Reading an antibody interface, one candidate at a time

The target is a bacterial polymer-forming cytoskeletal protein, and the binder is an antibody Fv.

Target sequence: MSDTPRRRHADRISGSPTFIGDGTTLNGNLDCQGDLVVGGKVVGDCSVCGVVTLSEGGRWEGKLEANNAILAGEVEGTVLIREKLEIRKTARIKGTVQARVIAVAEGAVIDGEMAVTSGAPVVEYQEKRRS

Starting design: VH: EVQLVESGGGLVQPGRSLRLSCAASGFTFSESTMHWVRQVPGKGLEWVSGIYSRTGSKGYVKSVKGRFTISRDNAKNSLYLQMNSLRAEDTALYYCVKTKSDFKRNSFSTSWGQGTLVTVSS VL: DIQMTQSPSTLSASVGDRVTITCRASQSIFLFLAWYQQKPGKAPKFLIYKGSNLARGTPSRFSGSGDGTEFSLTISSLQPDDFATYYCLESLNWPSTFGQGTKVEIK

Structure prediction before any mutation:
């Protein structure tokens, strides 16, 4: 009777992301134990235990540390990901990037250096075209 | 064969200006990050400035920011350093440096010119 | 700006010795450290990138290690061609910073 979406509801409550919406500017350092979604602008250093998503239109200036990340916006600074990093075709990155595994979509622009700590090559792929 | 040939060095008085050039050949210049590195004779190396290949974004060491301007002309395979308001401490041998990363192979290479000497003294 | 401190400043060694040079960063530079060799009157020669990767043409007796703030360059059996000054370079973000150099002298 009660086994329908209770686990999903509990996951949403306990694992709901922190969201910094479009039109918001945060100046300062951020420690986030869960997931972080950035549609606005962050200026500072952040440490995130979970997944960071930088949306298209989002901007980050400073040092970004996280377990996993998906970058579609703009970054100026240092990106340090413990596990998996995906760089989408709209991403524009100035600075350095380090992750255990890095996937880069065709169309992304990276000015700086990348280091893959697993020793594997950077994975390049094509995103489907938007209509 | 990669060749980087610097020119434009010389003796100048403090407060004056000088423009360094670096002629590049033997590689795809437009795809390489370029730098200026200087060395006071008998002393260590100092990174001075860099310019990325893709966006043309630039960087400078603090002591030259606002006085020096790095630029590149990809049609002429040339790198430049405009040095204004020169000081005695800018006296050094200036190297043109190319760097290239290959992300797919996780590799990195550099090439250096022979340098051009700039002496700033009264 | 990141400060890079090399040690020792000068090192006297004999052919066949194992030589270790260290480089310390004032803050973490992760893996973004290179090593260069320079002989008098010559441009620096690229040896090692990203802490431990040998550049093309670097003899296998050279090795690099470390990450974060502590890095080492080791020459397993010093050869006559290895007497030179060695520099580390951090390349995390611009401006980049060289260490002050370590002169390896024959004795």
């Amino acid at each position: 009777m009660s086994d329908t979406p209770r686990r999903r509801h509990a996951d949403r409550i306990s694992g709901s992301p922190t969201f910094i919406g479009d039109g918001t500017t945060l100046n300062g350092n951020l420690d986030c134990q869960g997931d972080l979604v950035v549609g606005g602008k962050v200026v500072g250093d952040c440490s995130v235990c979970g997944v960071v998503t930088l949306s298209e239109g989002g901007r980050w200036e400073g040092k970004l540390e996280a377990n996993n990340a998906i970058l579609a916006g703009e970054v100026e600074g240092t990106v340090l990901i413990r596990e998996k990093l995906e760089i989408r075709k709209t991403a524009r990155i100035k600075g350095t990037v380090q992750a255990r595994v890095i996937a880069v979509a065709e169309g992304a622009v990276i000015d700086g250096e990348m280091a893959v700590t697993s020793g594997a090559p950077v994975v390049e792929y094509q995103e489907k075209r938007r209509s | 064969e990669v060749q980087l040939v610097e020119s434009g060095g010389g003796l100048v008085q403090p407060g004056r200006s000088l423009r360094l050039s670096c002629a590049a050949s033997g590689f795809t210049f437009s795809e390489s990050t370029m730098h200026w590195v200087r060395q006071v004779p008998g002393k260590g190396l100092e990174w001075v400035s860099g310019i990325y290949s893709r966006t043309g974004s630039k960087g400078y060491v603090k002591s030259v920011k606002g006085r020096f301007t790095i630029s590149r002309d990809n049609a002429k395979n040339s790198l430049y350093l405009q040095m204004n308001s020169l000081r005695a401490e800018d006296t050094a041998l200036y190297y043109c440096v190319k760097t290239k990363s290959d992300f797919k192979r996780n590799s990195f290479s550099t090439s250096w010119g022979q340098g051009t000497l700039v002496t700033v003294s009264s | 700006d990141i400060q890079m401190t090399q040690s020792p400043s000068t090192l006297s060694a004999s052919v066949g010795d194992r030589v270790t040079i260290t480089c310390r960063a004032s803050q973490s530079i992760f893996l973004f450290l290179a090593w260069y060799q320079q002989k008098p009157g010559k441009a620096p020669k690229f040896l090692i990138y990203k802490g431990s990767n040998l550049a093309r043409g670097t003899p296998s007796r050279f090795s690099g290690s470390g990450d974060g703030t502590e890095f080492s360059l080791t020459i397993s059996s010093l050869q006559p061609d290895d007497f030179a000054t060695y520099y580390c370079l951090e390349s995390l973000n611009w401006p980049s910073t060289f260490g002050q150099g370590t002169k390896v002298e024959i004795k």

All structures and binding effects here come from computation, not from measurement. Numbering runs sequentially along each chain. Binder residues are labelled heavy-chain or light-chain, and unlabelled ones belong to the target.

The starting design sits mainly on the target's strands. Heavy-chain CDR-H2 meets Asp111 and Gly112, while CDR-H3 reaches Glu113, Met114 and Val122. The light chain covers Thr78, Leu80, Thr96, Gln98 and Ala115, and light-chain Lys50 hydrogen-bonds to the Met114 backbone. Each candidate is built on the running best, initially this design, and compared with it.

We begin with heavy-chain tyrosine 52 to methionine. The tyrosine rests against Asp111 and Gly112. Carrying this mutation, the binder is probably weaker than the running best. Methionine keeps only the Asp111 contact, perhaps because a flexible chain covers this surface less well than a broad ring.

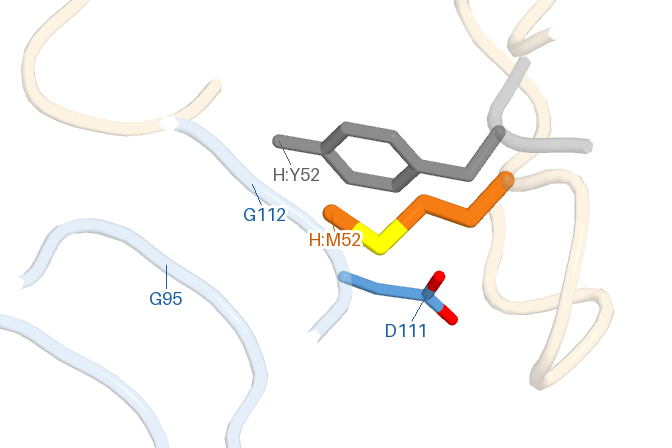
Heavy-chain tyrosine 52 to methionine, with the old side chain gray, the new one orange, and target Gly95, Asp111 and Gly112 blue. Each close-up shows one of several predicted models, with close polar atoms joined by dashes; the text counts only contacts that most of the models share.

The next candidate pairs heavy-chain tyrosine 52 to histidine with light-chain phenylalanine 30 to valine. The original rings contact Asp111 and Gly112, and Leu80, respectively. This variant's engagement with the target likely fades sharply. No reliable placement emerges; both side chains shrink, but their effects cannot be separated.

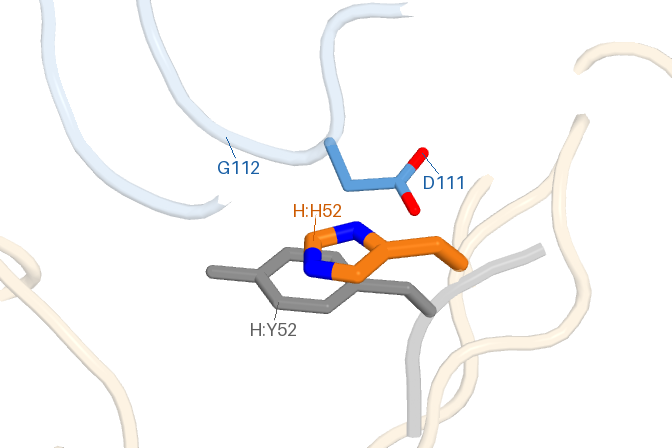
Heavy-chain tyrosine 52 to histidine, beside Asp111 and Gly112.

Now take light-chain leucine 31 to phenylalanine and asparagine 93 to isoleucine. The leucine lies against Gln98, and the asparagine hydrogen-bonds to Thr78. Predicted affinity following these mutations turns out much lower. The binding geometry becomes uncertain. Isoleucine cannot make that hydrogen bond, though the added ring could also be responsible.

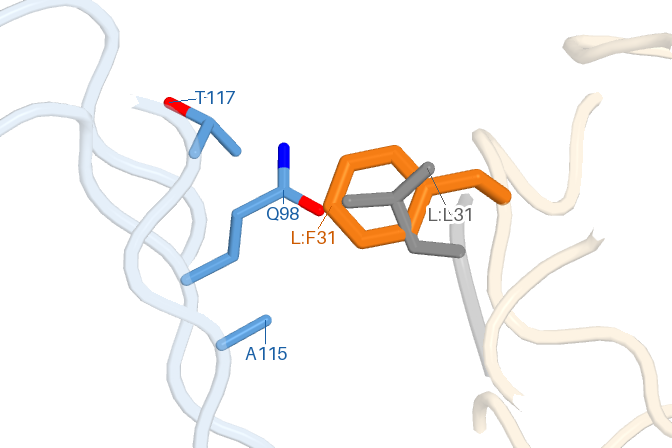
Light-chain leucine 31 to phenylalanine, near Gln98, Ala115 and Thr117.

Heavy-chain phenylalanine 103 to leucine comes with light-chain asparagine 93 to glycine. The ring contacts Met114 and Val122, and the amide bonds to Thr78. Carrying both, the binder forms a predicted interaction far weaker than that of the running best. It has no dependable placement. Glycine removes a polar side chain and loosens the backbone, which may contribute.

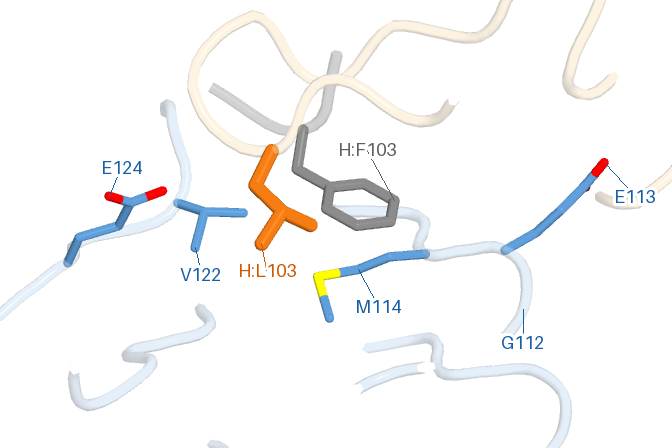
Heavy-chain phenylalanine 103 to leucine, near Met114, Val122 and Glu124.

Consider heavy-chain lysine 104 to tyrosine with light-chain asparagine 93 to tryptophan. The lysine grazes Pro121, while the asparagine bonds to Thr78. With these mutations, the binder is probably much weaker, and its position is unresolved. Three different replacements of light-chain Asn93 now accompany large losses, suggesting that its small amide matters, although none is tested alone.

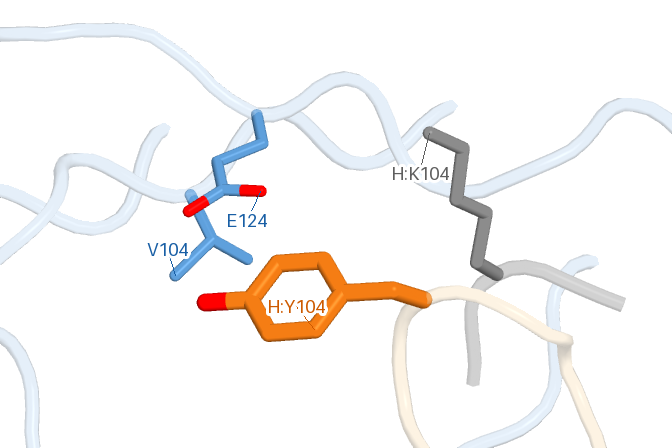
Heavy-chain lysine 104 to tyrosine, near Val104 and Glu124.

Another candidate combines heavy-chain serine 101 to asparagine with light-chain phenylalanine 32 to leucine. The serine only brushes Glu113, whereas the ring spans Thr96, Gln98, Glu113 and Ala115. Engagement with the target likely falls steeply. No trustworthy arrangement is found; leucine may be too small to bridge these neighbouring strands.

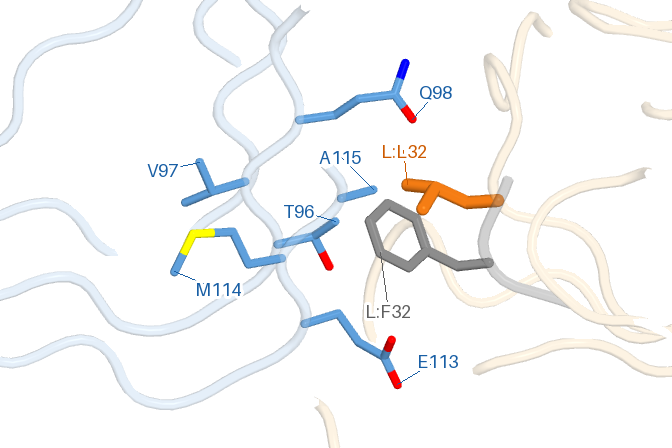
Light-chain phenylalanine 32 to leucine, facing Thr96, Gln98, Glu113 and Ala115.

Heavy-chain phenylalanine 103 to leucine returns, now with light-chain leucine 92 to phenylalanine. The former position contacts Met114 and Val122; the latter rests on Thr96 and bonds to it through its backbone. Computed affinity turns out lower. The new leucine meets Ile110 and Met114, while the new ring moves to Thr78 and gives up Thr96. Hydrogen bonding to Asp111 passes from heavy-chain Thr55 to heavy-chain Ser53. The lost Thr96 bond is one plausible cost.

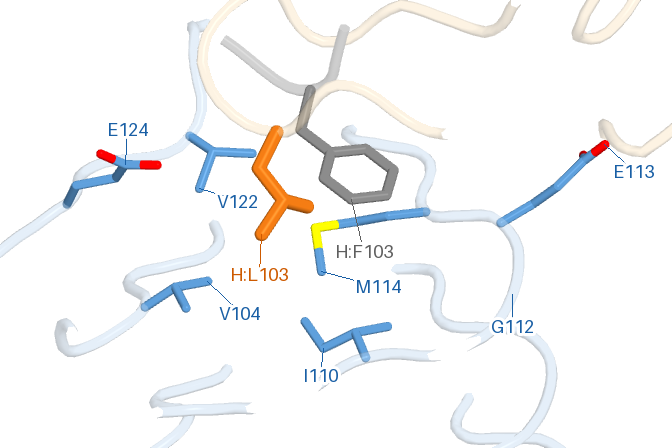
Heavy-chain phenylalanine 103 to leucine, among Ile110, Met114 and Val122.

Next come heavy-chain phenylalanine 108 to glutamate and light-chain phenylalanine 32 to leucine. Both rings touch Glu113, and the light-chain ring also covers Thr96, Gln98 and Ala115. The modelled interaction is far weaker than that of the running best, with no settled geometry. Besides reducing coverage, the pair may put a repelling negative charge beside Glu113.

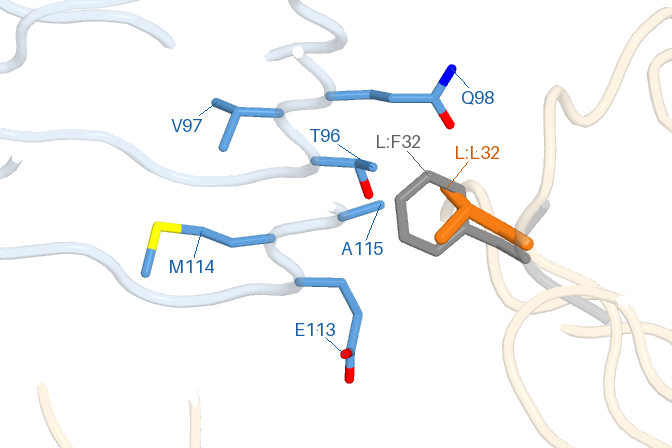
Light-chain phenylalanine 32 to leucine, with Thr96, Gln98, Glu113 and Ala115.

Heavy-chain phenylalanine 103 to tyrosine is then paired with light-chain phenylalanine 32 to leucine. The first ring lies on Met114 and Val122, the second across Thr96, Gln98, Glu113 and Ala115. Carrying these mutations, the binder is probably far weaker. Its placement is again uncertain. The same light-chain mutation accompanies three large losses with different partners, making it the likeliest cause.

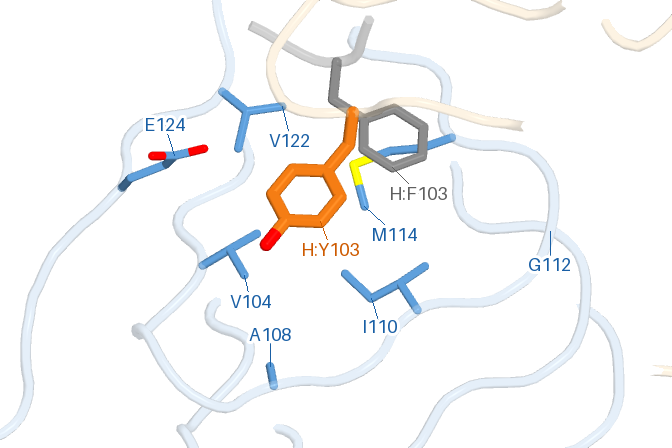
Heavy-chain phenylalanine 103 to tyrosine, near Ile110, Met114 and Val122.

Now heavy-chain serine 101 to asparagine joins light-chain leucine 92 to arginine. The serine skims Glu113, and the leucine has both packing and a backbone bond with Thr96. Engagement likely remains about steady, so the running best stands. Asparagine contacts Glu113 and bonds to the Gly112 backbone; arginine keeps the Thr96 bond and adds one to Thr78. New hydrogen bonds may only repay the cost of displacing water.

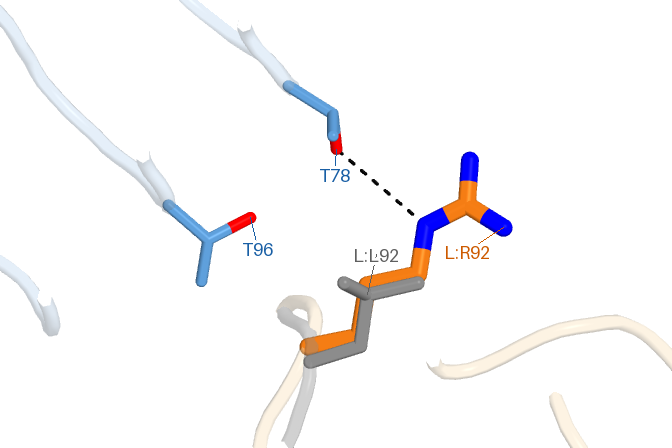
Light-chain leucine 92 to arginine, beside Thr78 and Thr96.

Take heavy-chain serine 57 to tryptophan with asparagine 106 to leucine. The serine scarcely reaches Lys94, and the asparagine has no lasting target contact. Predicted affinity turns out lower. Yet tryptophan lies against Glu76 and Lys94 and hydrogen-bonds to Glu76, while leucine reaches Val116. These added contacts do not explain the loss.

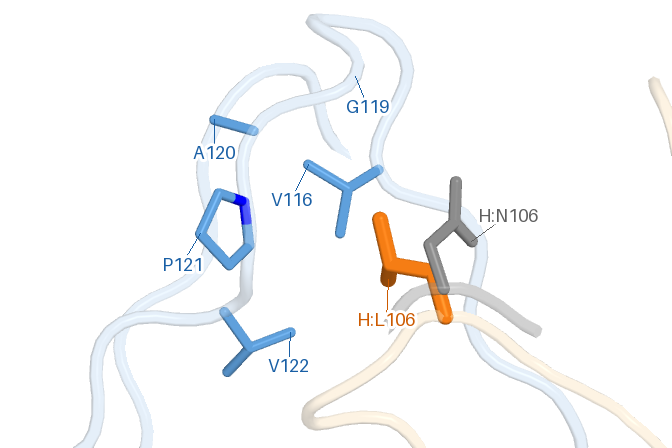
Heavy-chain asparagine 106 to leucine, near Val116, Pro121 and Val122.

The following candidate has heavy-chain serine 101 to tyrosine and light-chain serine 91 to arginine. Both serines lightly touch Glu113, the light-chain one also Thr96. Carrying the pair, the binder forms a stronger predicted interaction and becomes the running best. Tyrosine covers Gly112, Glu113 and Met114 and bonds to the Met114 backbone, while arginine makes a salt bridge with Glu113. Heavy-chain Ser53 gains a bond to Asp111, though a few packing contacts elsewhere lapse. Filling space and pairing charge could both help.

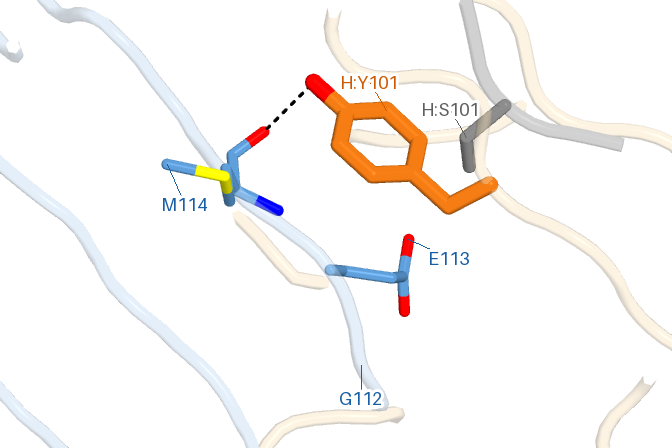
Heavy-chain serine 101 to tyrosine, along Gly112, Glu113 and Met114.

On that background come heavy-chain phenylalanine 103 to isoleucine and asparagine 106 to glutamine. The ring now contacts Val104, Ile110, Met114 and Val122, while the asparagine has no regular partner. The binder is probably stronger than the running best, and both mutations carry forward. Isoleucine settles against Val122 and Glu124, and glutamine reaches Pro121 and Val122. The longer amide and the branched side chain may fit this edge better together; neither can be credited alone.

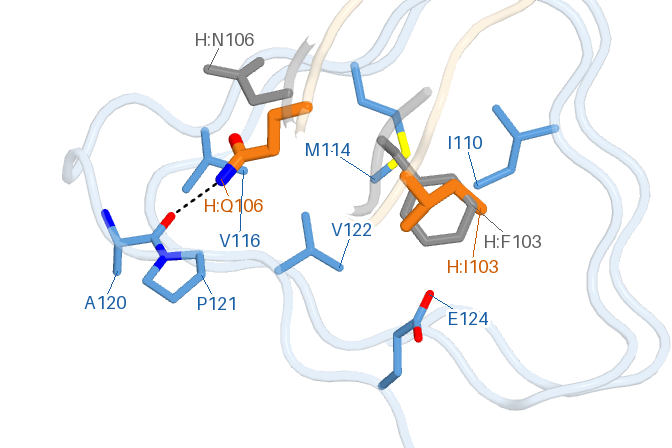
Heavy-chain phenylalanine 103 to isoleucine and asparagine 106 to glutamine, near Ile110, Pro121, Val122 and Glu124.

Next is heavy-chain tyrosine 101 to phenylalanine. The tyrosine covers Gly112 through Met114 and bonds to the Met114 backbone. This variant's engagement likely intensifies, making it the running best. Phenylalanine keeps the packing without that bond, and heavy-chain Ser57 loses a bond to Lys94. The ring seems to be what counts; burying the hydroxyl may cost more than its bond returns.

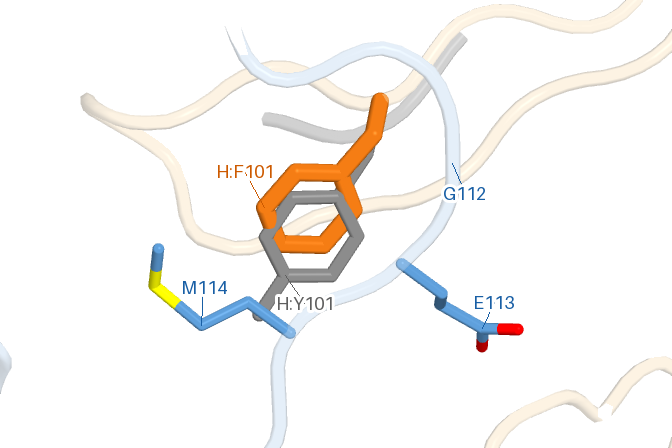
Heavy-chain tyrosine 101 to phenylalanine, against Gly112, Glu113 and Met114.

Consider heavy-chain phenylalanine 108 to leucine with light-chain tryptophan 94 to proline. The phenylalanine rests on Glu113, and the tryptophan makes no persistent target contact. Computed affinity turns out essentially unchanged, and the pair is not kept. Leucine only grazes Glu113, proline stays clear of the target, and heavy-chain Gln106 gains contact with Met114. Neither ring appears essential here.

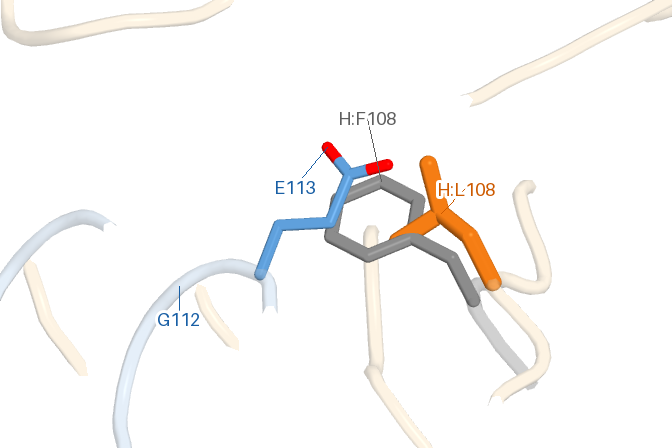
Heavy-chain phenylalanine 108 to leucine, near Gly112 and Glu113.

Heavy-chain phenylalanine 101 to asparagine is combined with light-chain leucine 92 to phenylalanine. The ring covers Gly112 through Met114, and the leucine's backbone bonds to Thr96. The predicted interaction is much weaker than that of the running best. Asparagine touches and bonds to Gly112 alone, while the new ring again trades Thr96 for Thr78. Heavy-chain Ser53 also loses a backbone bond to Asp111. These losses probably outweigh new bonds to Val122 and Glu124.

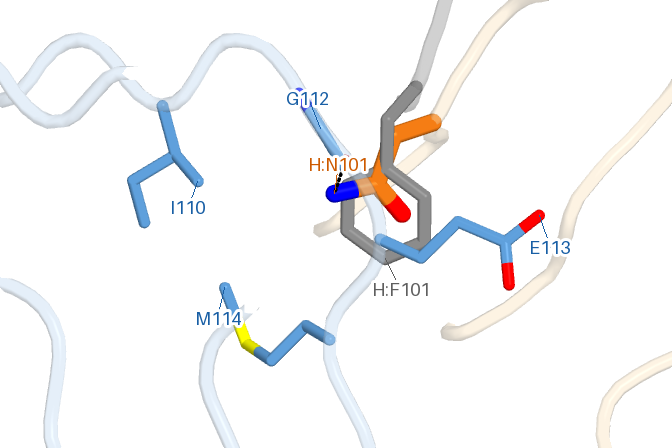
Heavy-chain phenylalanine 101 to asparagine, near Gly112, Glu113 and Met114.

Now take heavy-chain phenylalanine 108 to tyrosine and light-chain tyrosine 49 to glutamate. The phenylalanine lies on Glu113, which the framework tyrosine just brushes. Carrying these mutations, the binder is probably far weaker. The new tyrosine keeps its contact, but glutamate brings negative charge close to Glu113, and heavy-chain Phe101 loses Gly112 and Glu113. Repulsion is a likely reason, though it is not isolated.

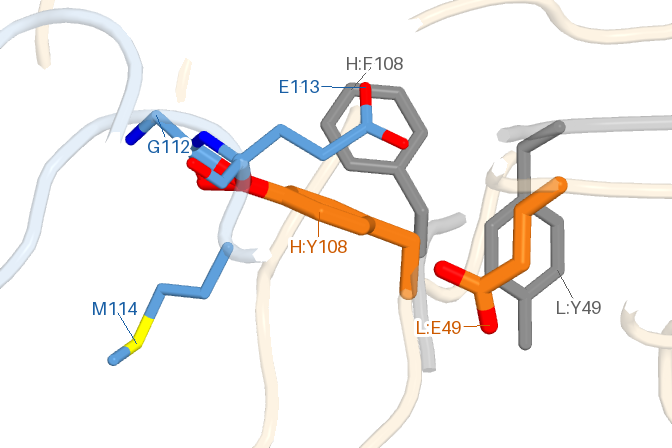
Heavy-chain phenylalanine 108 to tyrosine and light-chain tyrosine 49 to glutamate, near Gly112, Glu113 and Met114.

The best design overall carries heavy-chain serine 101 to phenylalanine, phenylalanine 103 to isoleucine and asparagine 106 to glutamine, plus light-chain serine 91 to arginine. It is predicted to bind far better than the starting design, with a confidently modelled interface.

Final design: VH: EVQLVESGGGLVQPGRSLRLSCAASGFTFSESTMHWVRQVPGKGLEWVSGIYSRTGSKGYVKSVKGRFTISRDNAKNSLYLQMNSLRAEDTALYYCVKTKFDIKRQSFSTSWGQGTLVTVSS VL: DIQMTQSPSTLSASVGDRVTITCRASQSIFLFLAWYQQKPGKAPKFLIYKGSNLARGTPSRFSGSGDGTEFSLTISSLQPDDFATYYCLERLNWPSTFGQGTKVEIK

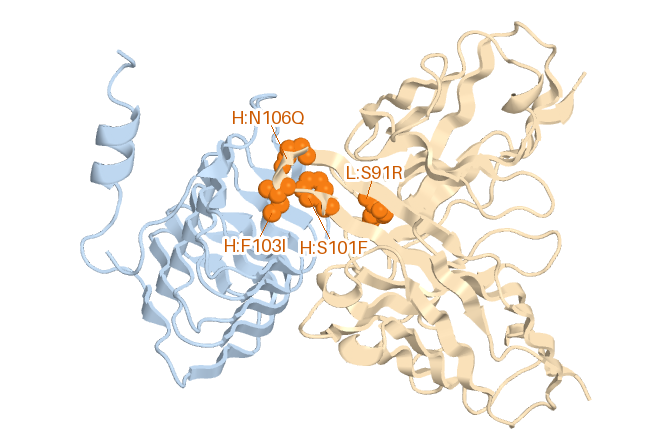
The final complex, with the target pale blue, the binder pale orange, and side chains that differ from the start as orange spheres.

The predictions favor an interface centered on the target's Asp111 through Ala115. They favor a nonpolar ring at heavy-chain 101 over Gly112 to Met114, a positive charge at light-chain 91 facing Glu113, and phenylalanine at light-chain 32 spanning the strands. Asp111 suits heavy-chain Tyr52 with small hydrogen-bonding neighbours, heavy-chain Thr33 and Ser53. Toward Ile110 and Val122, the favored pairing is heavy-chain Ile103 with Gln106. Backbone bonds to Met114 and Thr96, from light-chain Lys50 and Leu92, persist in the best design.

The predictions argue against acidic side chains near Glu113, smaller replacements for heavy-chain Tyr52 or light-chain Phe32, and phenylalanine at light-chain 92. They also counsel keeping light-chain Asn93, although most of these warnings rest on paired mutations.